The target is a GAF domain-containing protein from Streptomyces.

Target sequence: MRLLGRSGDGAAAEDFGFLGLLLAGDRDIAGFVERTIGQVVAYDERRGTDLLRTLDAYFTCGMSPARTKDELHVHVNTVAQRLERVGRLLGEDWQSPARALEIQLALRLHRLSAPPRH

Starting minibinder: QHEDEDLELLLEILDEIIDNLAEMIEERLEEADEDDEEAAEFLRKLKKGYSKIRAIFKEFKEEEAAAAAQ

The two are predicted to dock like this:
């Protein structure tokens, strides 16, 4: 009977940013990706780092630094430092369920739009 | 690109992300040691949050399907 899932009084689209993208009549997918992960992409390009790859592996590994370091073959301290840097770029709430979902969606959309690099 | 194709792509990606991460969180909760209550609490908050998101997402998909059928 509460706010979520009820007509008129359920969660509004602005409470979950991904819903705003789904509900928009004119979906600005490129804008969404840029607003969501653009700072990480730019940082990696500027510094030659692997924050974006680390972030993607982190979500694939169930948000576990220990599994992430095994996947990436780096020390866990390296994962921790990269994730802390991500938090400074994207906001300290980046691991909340709603935000993490938006970031994962943006990561997938970014990969789909990127030209091949081989 | 058609609007419908963009929406279907977004829905497919969201389905995959929500299901995959929820499954991994459940697996981690089953493996969690009682000694690490902070990690377990973090995982329980994530599980609760993703359950809410999944419910909202399913309602959205049902409304879209009804609208498409007229």
């Amino acid at each position: 009977m509460r706010l979520l899932g009820r007509s008129g009084d359920g969660a509004a689209a602005e409470d979950f940013g991904f819903l705003g993208l789904l509900l928009a009549g004119d979906r600005d997918i490129a804008g969404f990706v840029e607003r969501t992960i653009g700072q990480v992409v730019a940082y990696d390009e500027r510094r030659g780092t692997d924050l974006l790859r680390t972030l993607d592996a982190y979500f694939t590994c169930g948000m576990s630094p220990a599994r992430t370091k095994d996947e990436l073959h780096v020390h866990v301290n390296t994962v921790a430092q990269r994730l802390e840097r991500v938090g400074r770029l994207l906001g300290e709430d980046w691991q909340s369920p709603a935000r993490a979902l938006e970031i994962q969606l943006a990561l997938r959309l970014h990969r789909l739009s990127a030209p091949p690099r081989h | 690109q058609h609007e419908d194709e963009d929406l279907e792509l977004l829905l497919e990606i969201l389905d995959e992300i929500i299901d995959n991460l929820a499954e991994m969180i459940e697996e981690r909760l089953e493996e969690a040691d009682e000694d690490d209550e902070e990690a377990a609490e973090f995982l329980r908050k994530l599980k609760k949050g993703y359950s809410k998101i999944r419910a909202i997402f399913k309602e959205f998909k049902e409304e879209e399907a009804a609208a498409a059928a007229q």

All structures and outcomes here are computed rather than measured, so experiments could tell a different story.

## Round 1: positions 3 and 10

What do the binder replacements E3S and L10Q do?

Result: The variant ranks far lower, with no reliable predicted pose. In the starting design's first helix, E3 only grazes the target, whereas L10 lies against target L22, L105 and L109. A polar amide among those leucines is the likelier problem, though neither replacement is tested alone.

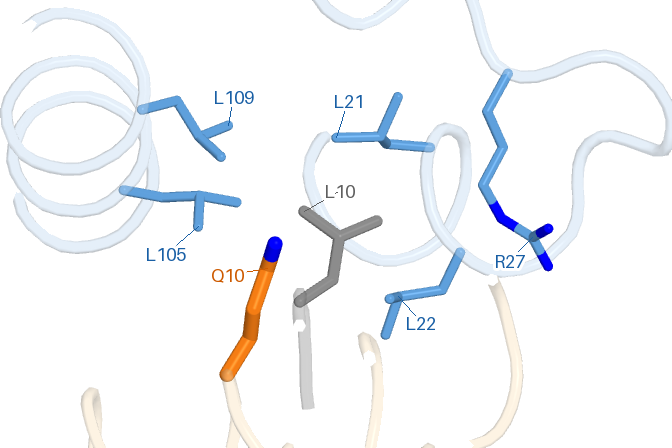
L10Q, overlaid on the earlier pose near target L22, L105 and L109, with the old side chain gray, the new one orange and target residues blue. Here and below, any dashes link polar atoms that lie close in one sampled model; the text counts only contacts that most of the models share.

## Round 2: positions 11 and 14

How does L11Q fare with L14V?

Result: The ranking is essentially unchanged, and the starting design remains the incumbent. Neither residue at binder position 11 makes a lasting contact. The shorter V14 loses target L101 but keeps F18 and L105, suggesting that a smaller hydrophobic group suffices.

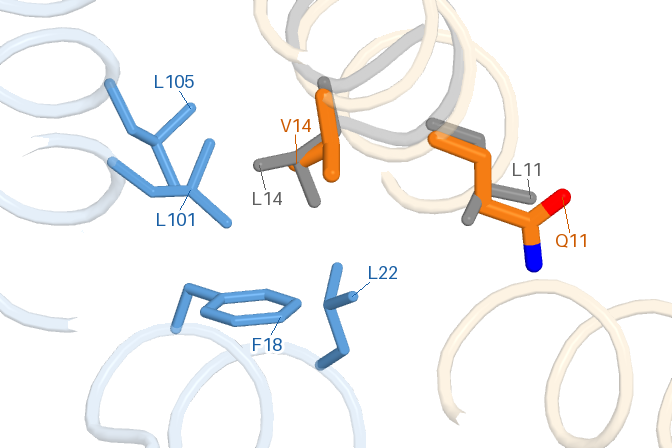
L14V and L11Q beside target F18, L22, L101 and L105.

## Round 3: positions 3 and 43

What follows from E3L and L43F?

Result: This design ranks higher and becomes the incumbent, carrying both replacements forward. Binder position 3 loses its faint contact with target G25 and R27. On the second helix, F43 just reaches target G62 and M63, where L43 had no steady contact, while binder L21 trades those residues for target Q104. These modest changes do not clearly explain the gain.

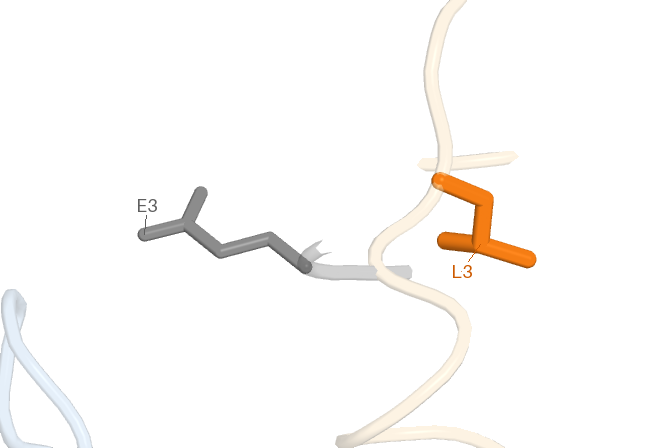
E3L, with the old binder overlaid on the new pose and no target residue near enough to draw.

## Round 4: positions 2 and 17

Do H2N and I17V change the ranking?

Result: It stays about level, and neither is kept. Binder position 2 remains clear of the target. V17 retains target L101 and Q104 and exchanges L105 for R108, so this site seems to tolerate a smaller branched side chain.

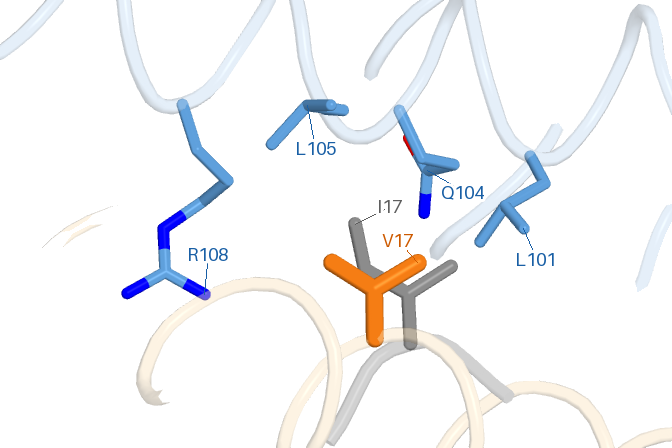
I17V among target L101, Q104, L105 and R108.

## Round 5: positions 14, 27 and 59

How do L14W, E27Q and E59L compare with the incumbent?

Result: Together they rank much lower. Binder W14 keeps target F18 and L101 but loses L22 and L105, perhaps because its large ring fits poorly between them. Neutral Q27 gives up the salt bridge to target R67, and L59 loses a faint contact with target L3. Bulk and lost charge pairing could both contribute.

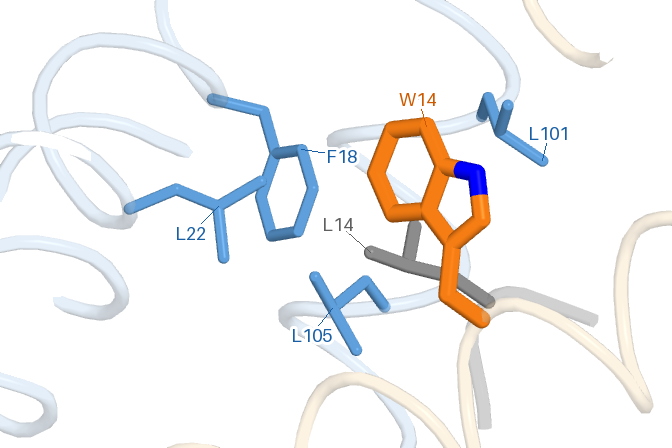
L14W with target F18, L22, L101 and L105.

## Round 6: positions 10 and 13

What happens with L10M and I13E?

Result: The design falls far below the incumbent. Binder M10 keeps target L21 and L22 but reaches I29 instead of L109. E13 forms a salt bridge with target R108 while losing the isoleucine's contact with L105. The new charge pair apparently cannot make up for disturbed hydrophobic packing.

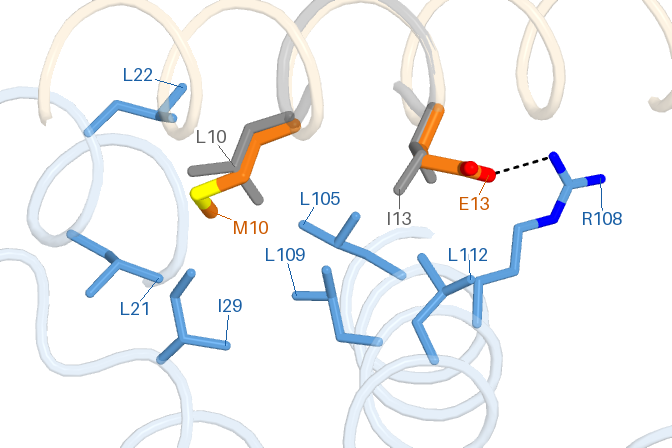
L10M and I13E near target L21, L22, I29, L105, R108 and L109.

## Round 7: positions 52, 56 and 60

Where do K52L, I56G and F60Y leave the design?

Result: It ranks far lower. Binder position 52 has no steady contact either way. Glycine removes I56's packing against target L3, F16 and L19 and may loosen the helix. F60 contacts target L3, L22 and L23, but Y60 merely brushes L23. The second helix thus loses much of its nonpolar contact.

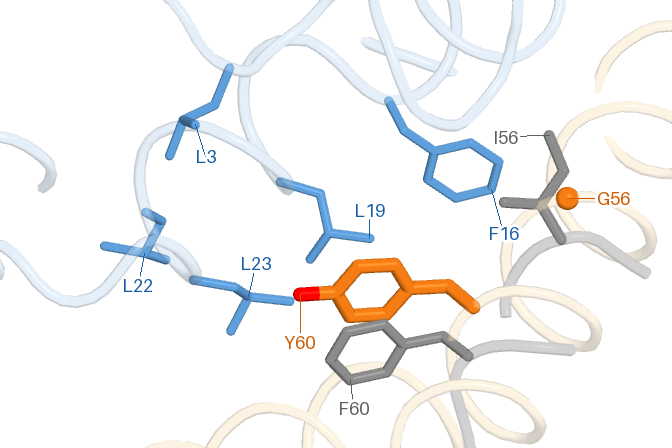
F60Y and I56G facing target L3, F16, L19, L22 and L23.

## Round 8: positions 7, 16 and 46

What is the effect of L7A, E16M and L46E?

Result: A steep drop in rank follows. Binder A7 hardly reaches target R27, on which L7 rests, and M16 cannot keep the salt bridge to target R108. E46 loses target M63 and places a charge beside nonpolar P97, while binder Y50 loses its hydrogen bond to that proline's backbone. Any of these could matter.

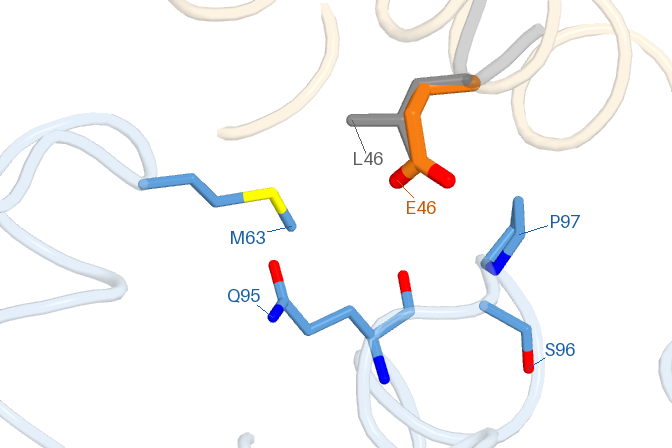
L46E near target M63, Q95, S96 and P97.

## Round 9: positions 6 and 7

How does the pair D6A and L7F rank?

Result: It comes out much lower. Binder A6 loses the aspartate's contact with target I29, while F7 keeps target R27 and adds L22. Other packing appears too, so the contacts do not readily explain so large a drop.

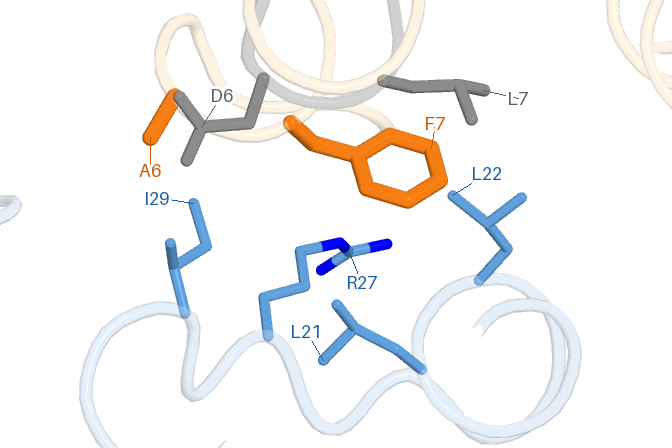
L7F and D6A beside target L21, L22, R27 and I29.

## Round 10: positions 42 and 45

What comes of F42Y and K45L?

Result: The variant ranks lower. Binder F42 sits against target M63 and Q95, whereas Y42 hydrogen-bonds to Q95 without that packing. L45 loses only a glancing contact with target P97. Covering the methionine may be worth more than the new hydrogen bond.

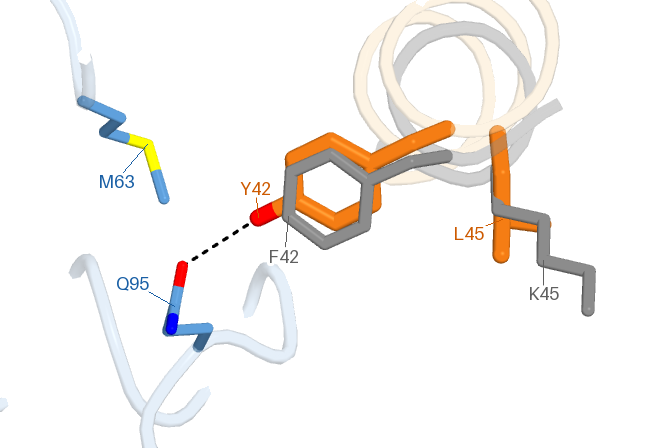
F42Y and K45L with target M63 and Q95.

## Round 11: positions 21 and 46

Do L21I and L46V move the design up or down?

Result: Down, to a lower rank than the incumbent. Binder I21 preserves the contact with target Q104. V46, however, loses target M63 and scarcely touches P97, suggesting that it lacks the reach to span them as leucine does.

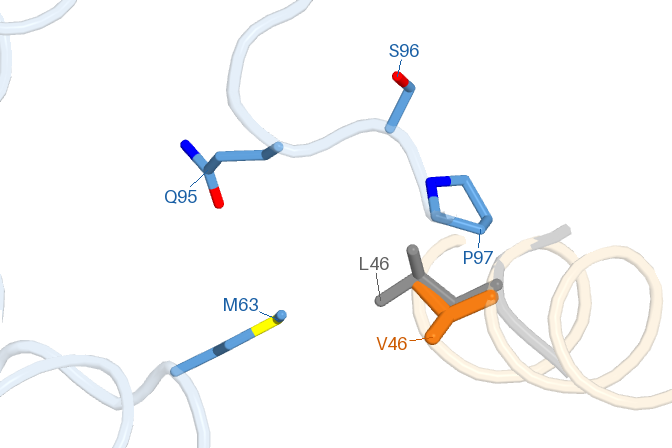
L46V near target M63, Q95, S96 and P97.

## Round 12: positions 46, 50 and 53

How do L46I, Y50I and I53T fare?

Result: This combination ranks lower. Binder I46 keeps target P97 but misses M63. I50 has no hydroxyl for the hydrogen bond to P97's backbone and only skims that residue. The smaller, more polar T53 retains target F18 and L101 but loses F16 and P97. Thinner packing around the proline is a plausible shared cause.

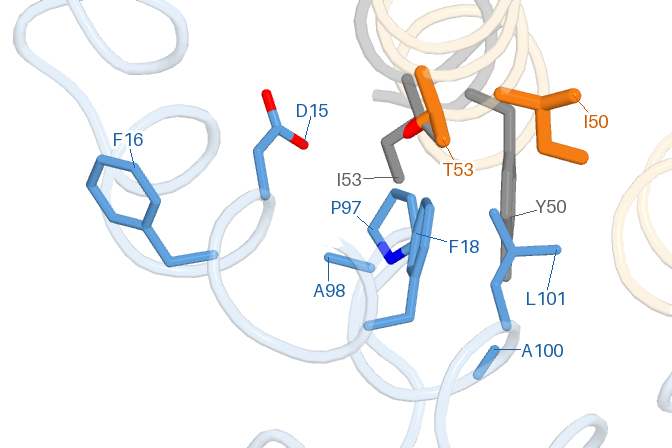
I53T and Y50I near target F16, F18, P97 and L101.

## Round 13: positions 7, 10 and 24

What do L7K, L10I and M24T do together?

Result: They rank about even with the incumbent and are not kept. Binder K7 still lies against target R27, its long carbon chain perhaps offsetting the repulsion between like charges. I10 stays on target L21 and L22, exchanging L109 for I29 and L105, so the site remains hydrophobically packed. T24 preserves the contact with target G62.

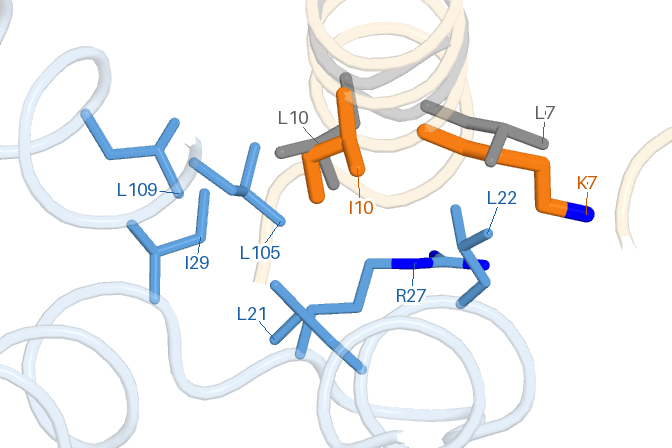
L10I and L7K among target L21, L22, R27, I29, L105 and L109.

## Round 14: positions 18 and 60

What happens when I18Y accompanies F60W?

Result: The design ranks far lower. Binder Y18 loses target L101, and W60 keeps target L22 but trades L3 and L23 for R27. The pose shifts, and binder D6, L7 and L10 lose contacts as well. One or both larger rings may not fit the original arrangement.

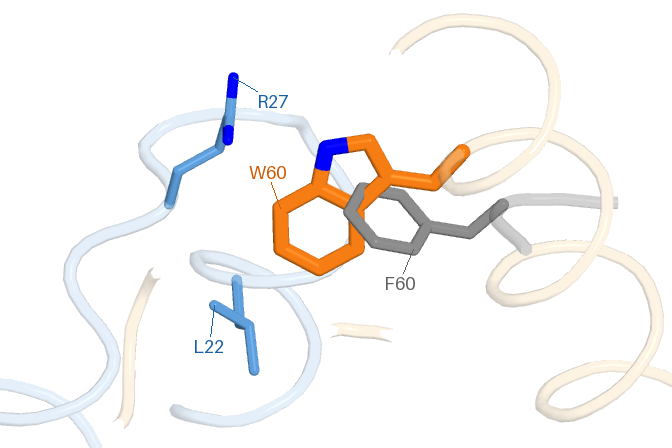
F60W with target L22 and R27, the old binder overlaid on the new pose.

## Round 15: positions 4, 10 and 52

Where does a design with D4G, L10P and K52E rank?

Result: Far below the incumbent. Binder G4 loses a salt bridge to target R27, and position 52 remains out of contact. P10 touches target I29 in place of L21, L22 and L109, and the pose moves. Proline lacks the backbone NH that helical hydrogen bonding needs, so it probably distorts the first helix.

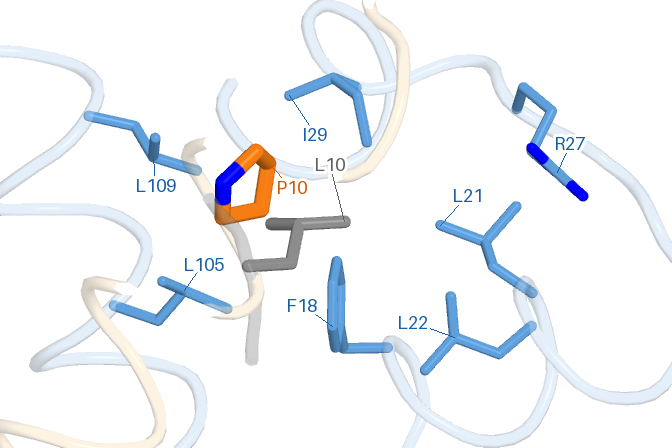
L10P near target L21, L22, I29 and L109.

## Round 16: positions 28 and 60

What is the outcome of R28I with F60L?

Result: The rank is much lower, and no dependable pose emerges. In the incumbent, binder R28 hydrogen-bonds to the backbone of target G62, despite lying near the like-charged R67. Isoleucine's side chain cannot make that bond, and leucine offers less surface than F60 for target L3, L22 and L23. Either loss might unsettle the complex.

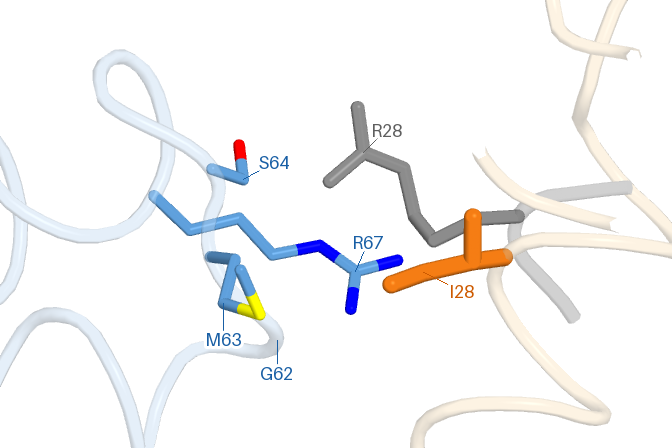
R28I beside target G62, M63, S64 and R67.

## Round 17: positions 14, 21 and 67

How do L14I, L21A and A67E compare with the incumbent?

Result: They rank higher, and all are carried forward. Binder I14 keeps target F18, L22 and L105 but releases L101, and binder position 67 stays clear of the target. A21 no longer touches target Q104. Binder Y50 now packs against target L101 and hydrogen-bonds to Q104 instead of P97's backbone, while binder M24 gains target M63. The smaller alanine may make room for this rearrangement, though no variant isolates it.

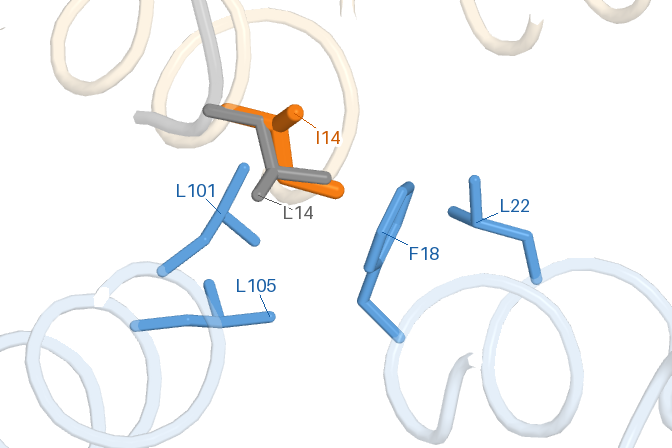
L14I with target F18, L22, L101 and L105.

## What this target wants

The best design combines E3L, L14I, L21A, L43F and A67E. It ranks far higher than the start and has a confidently predicted interface.

Final sequence: QHLDEDLELLLEIIDEIIDNAAEMIEERLEEADEDDEEAAEFFRKLKKGYSKIRAIFKEFKEEEAAEAAQ

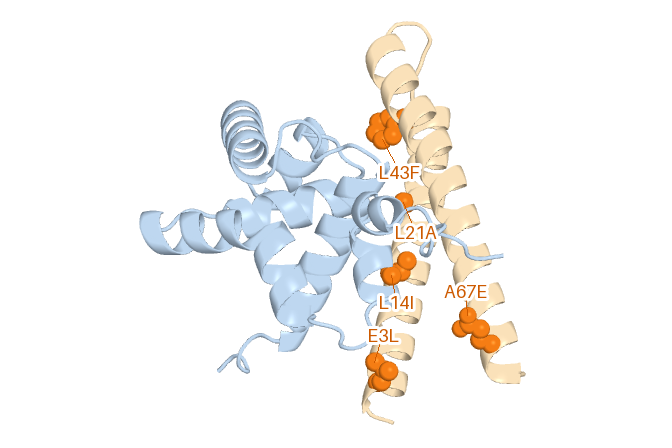
The whole final complex, with the target pale blue, the binder pale orange and side chains that differ from the start as orange spheres.

The predictions favor a broad hydrophobic face across both binder helices, although combined replacements leave individual preferences as inferences. On the first helix, binder positions 10, 13, 14, 17 and 18 cover target F18, L21, L22, L101, L105 and L109 and suit aliphatic side chains. Leucine or isoleucine fits at 10, either of these or valine at 14, and isoleucine or valine at 17. Position 21 can be as small as alanine.

On the second helix, the predictions favor binder F42, F43 and L46 around target M63, with L46 and Y50 covering target P97 and Y50's hydroxyl available for hydrogen bonding. Binder I53, I56, F57 and F60 extend the face over target F16, F18, L19, L22 and L23. At the edges, the favored design pairs binder E16 with target R108, binder E31 with target R67, and binder R28 with the backbone of target G62.

The predictions disfavor polar residues or helix breakers within the hydrophobic face, larger rings at binder positions 14, 18 and 60, and replacements at 46 that lose target M63. In these models, designs that gain a salt bridge or hydrogen bond at the expense of nonpolar packing rank lower.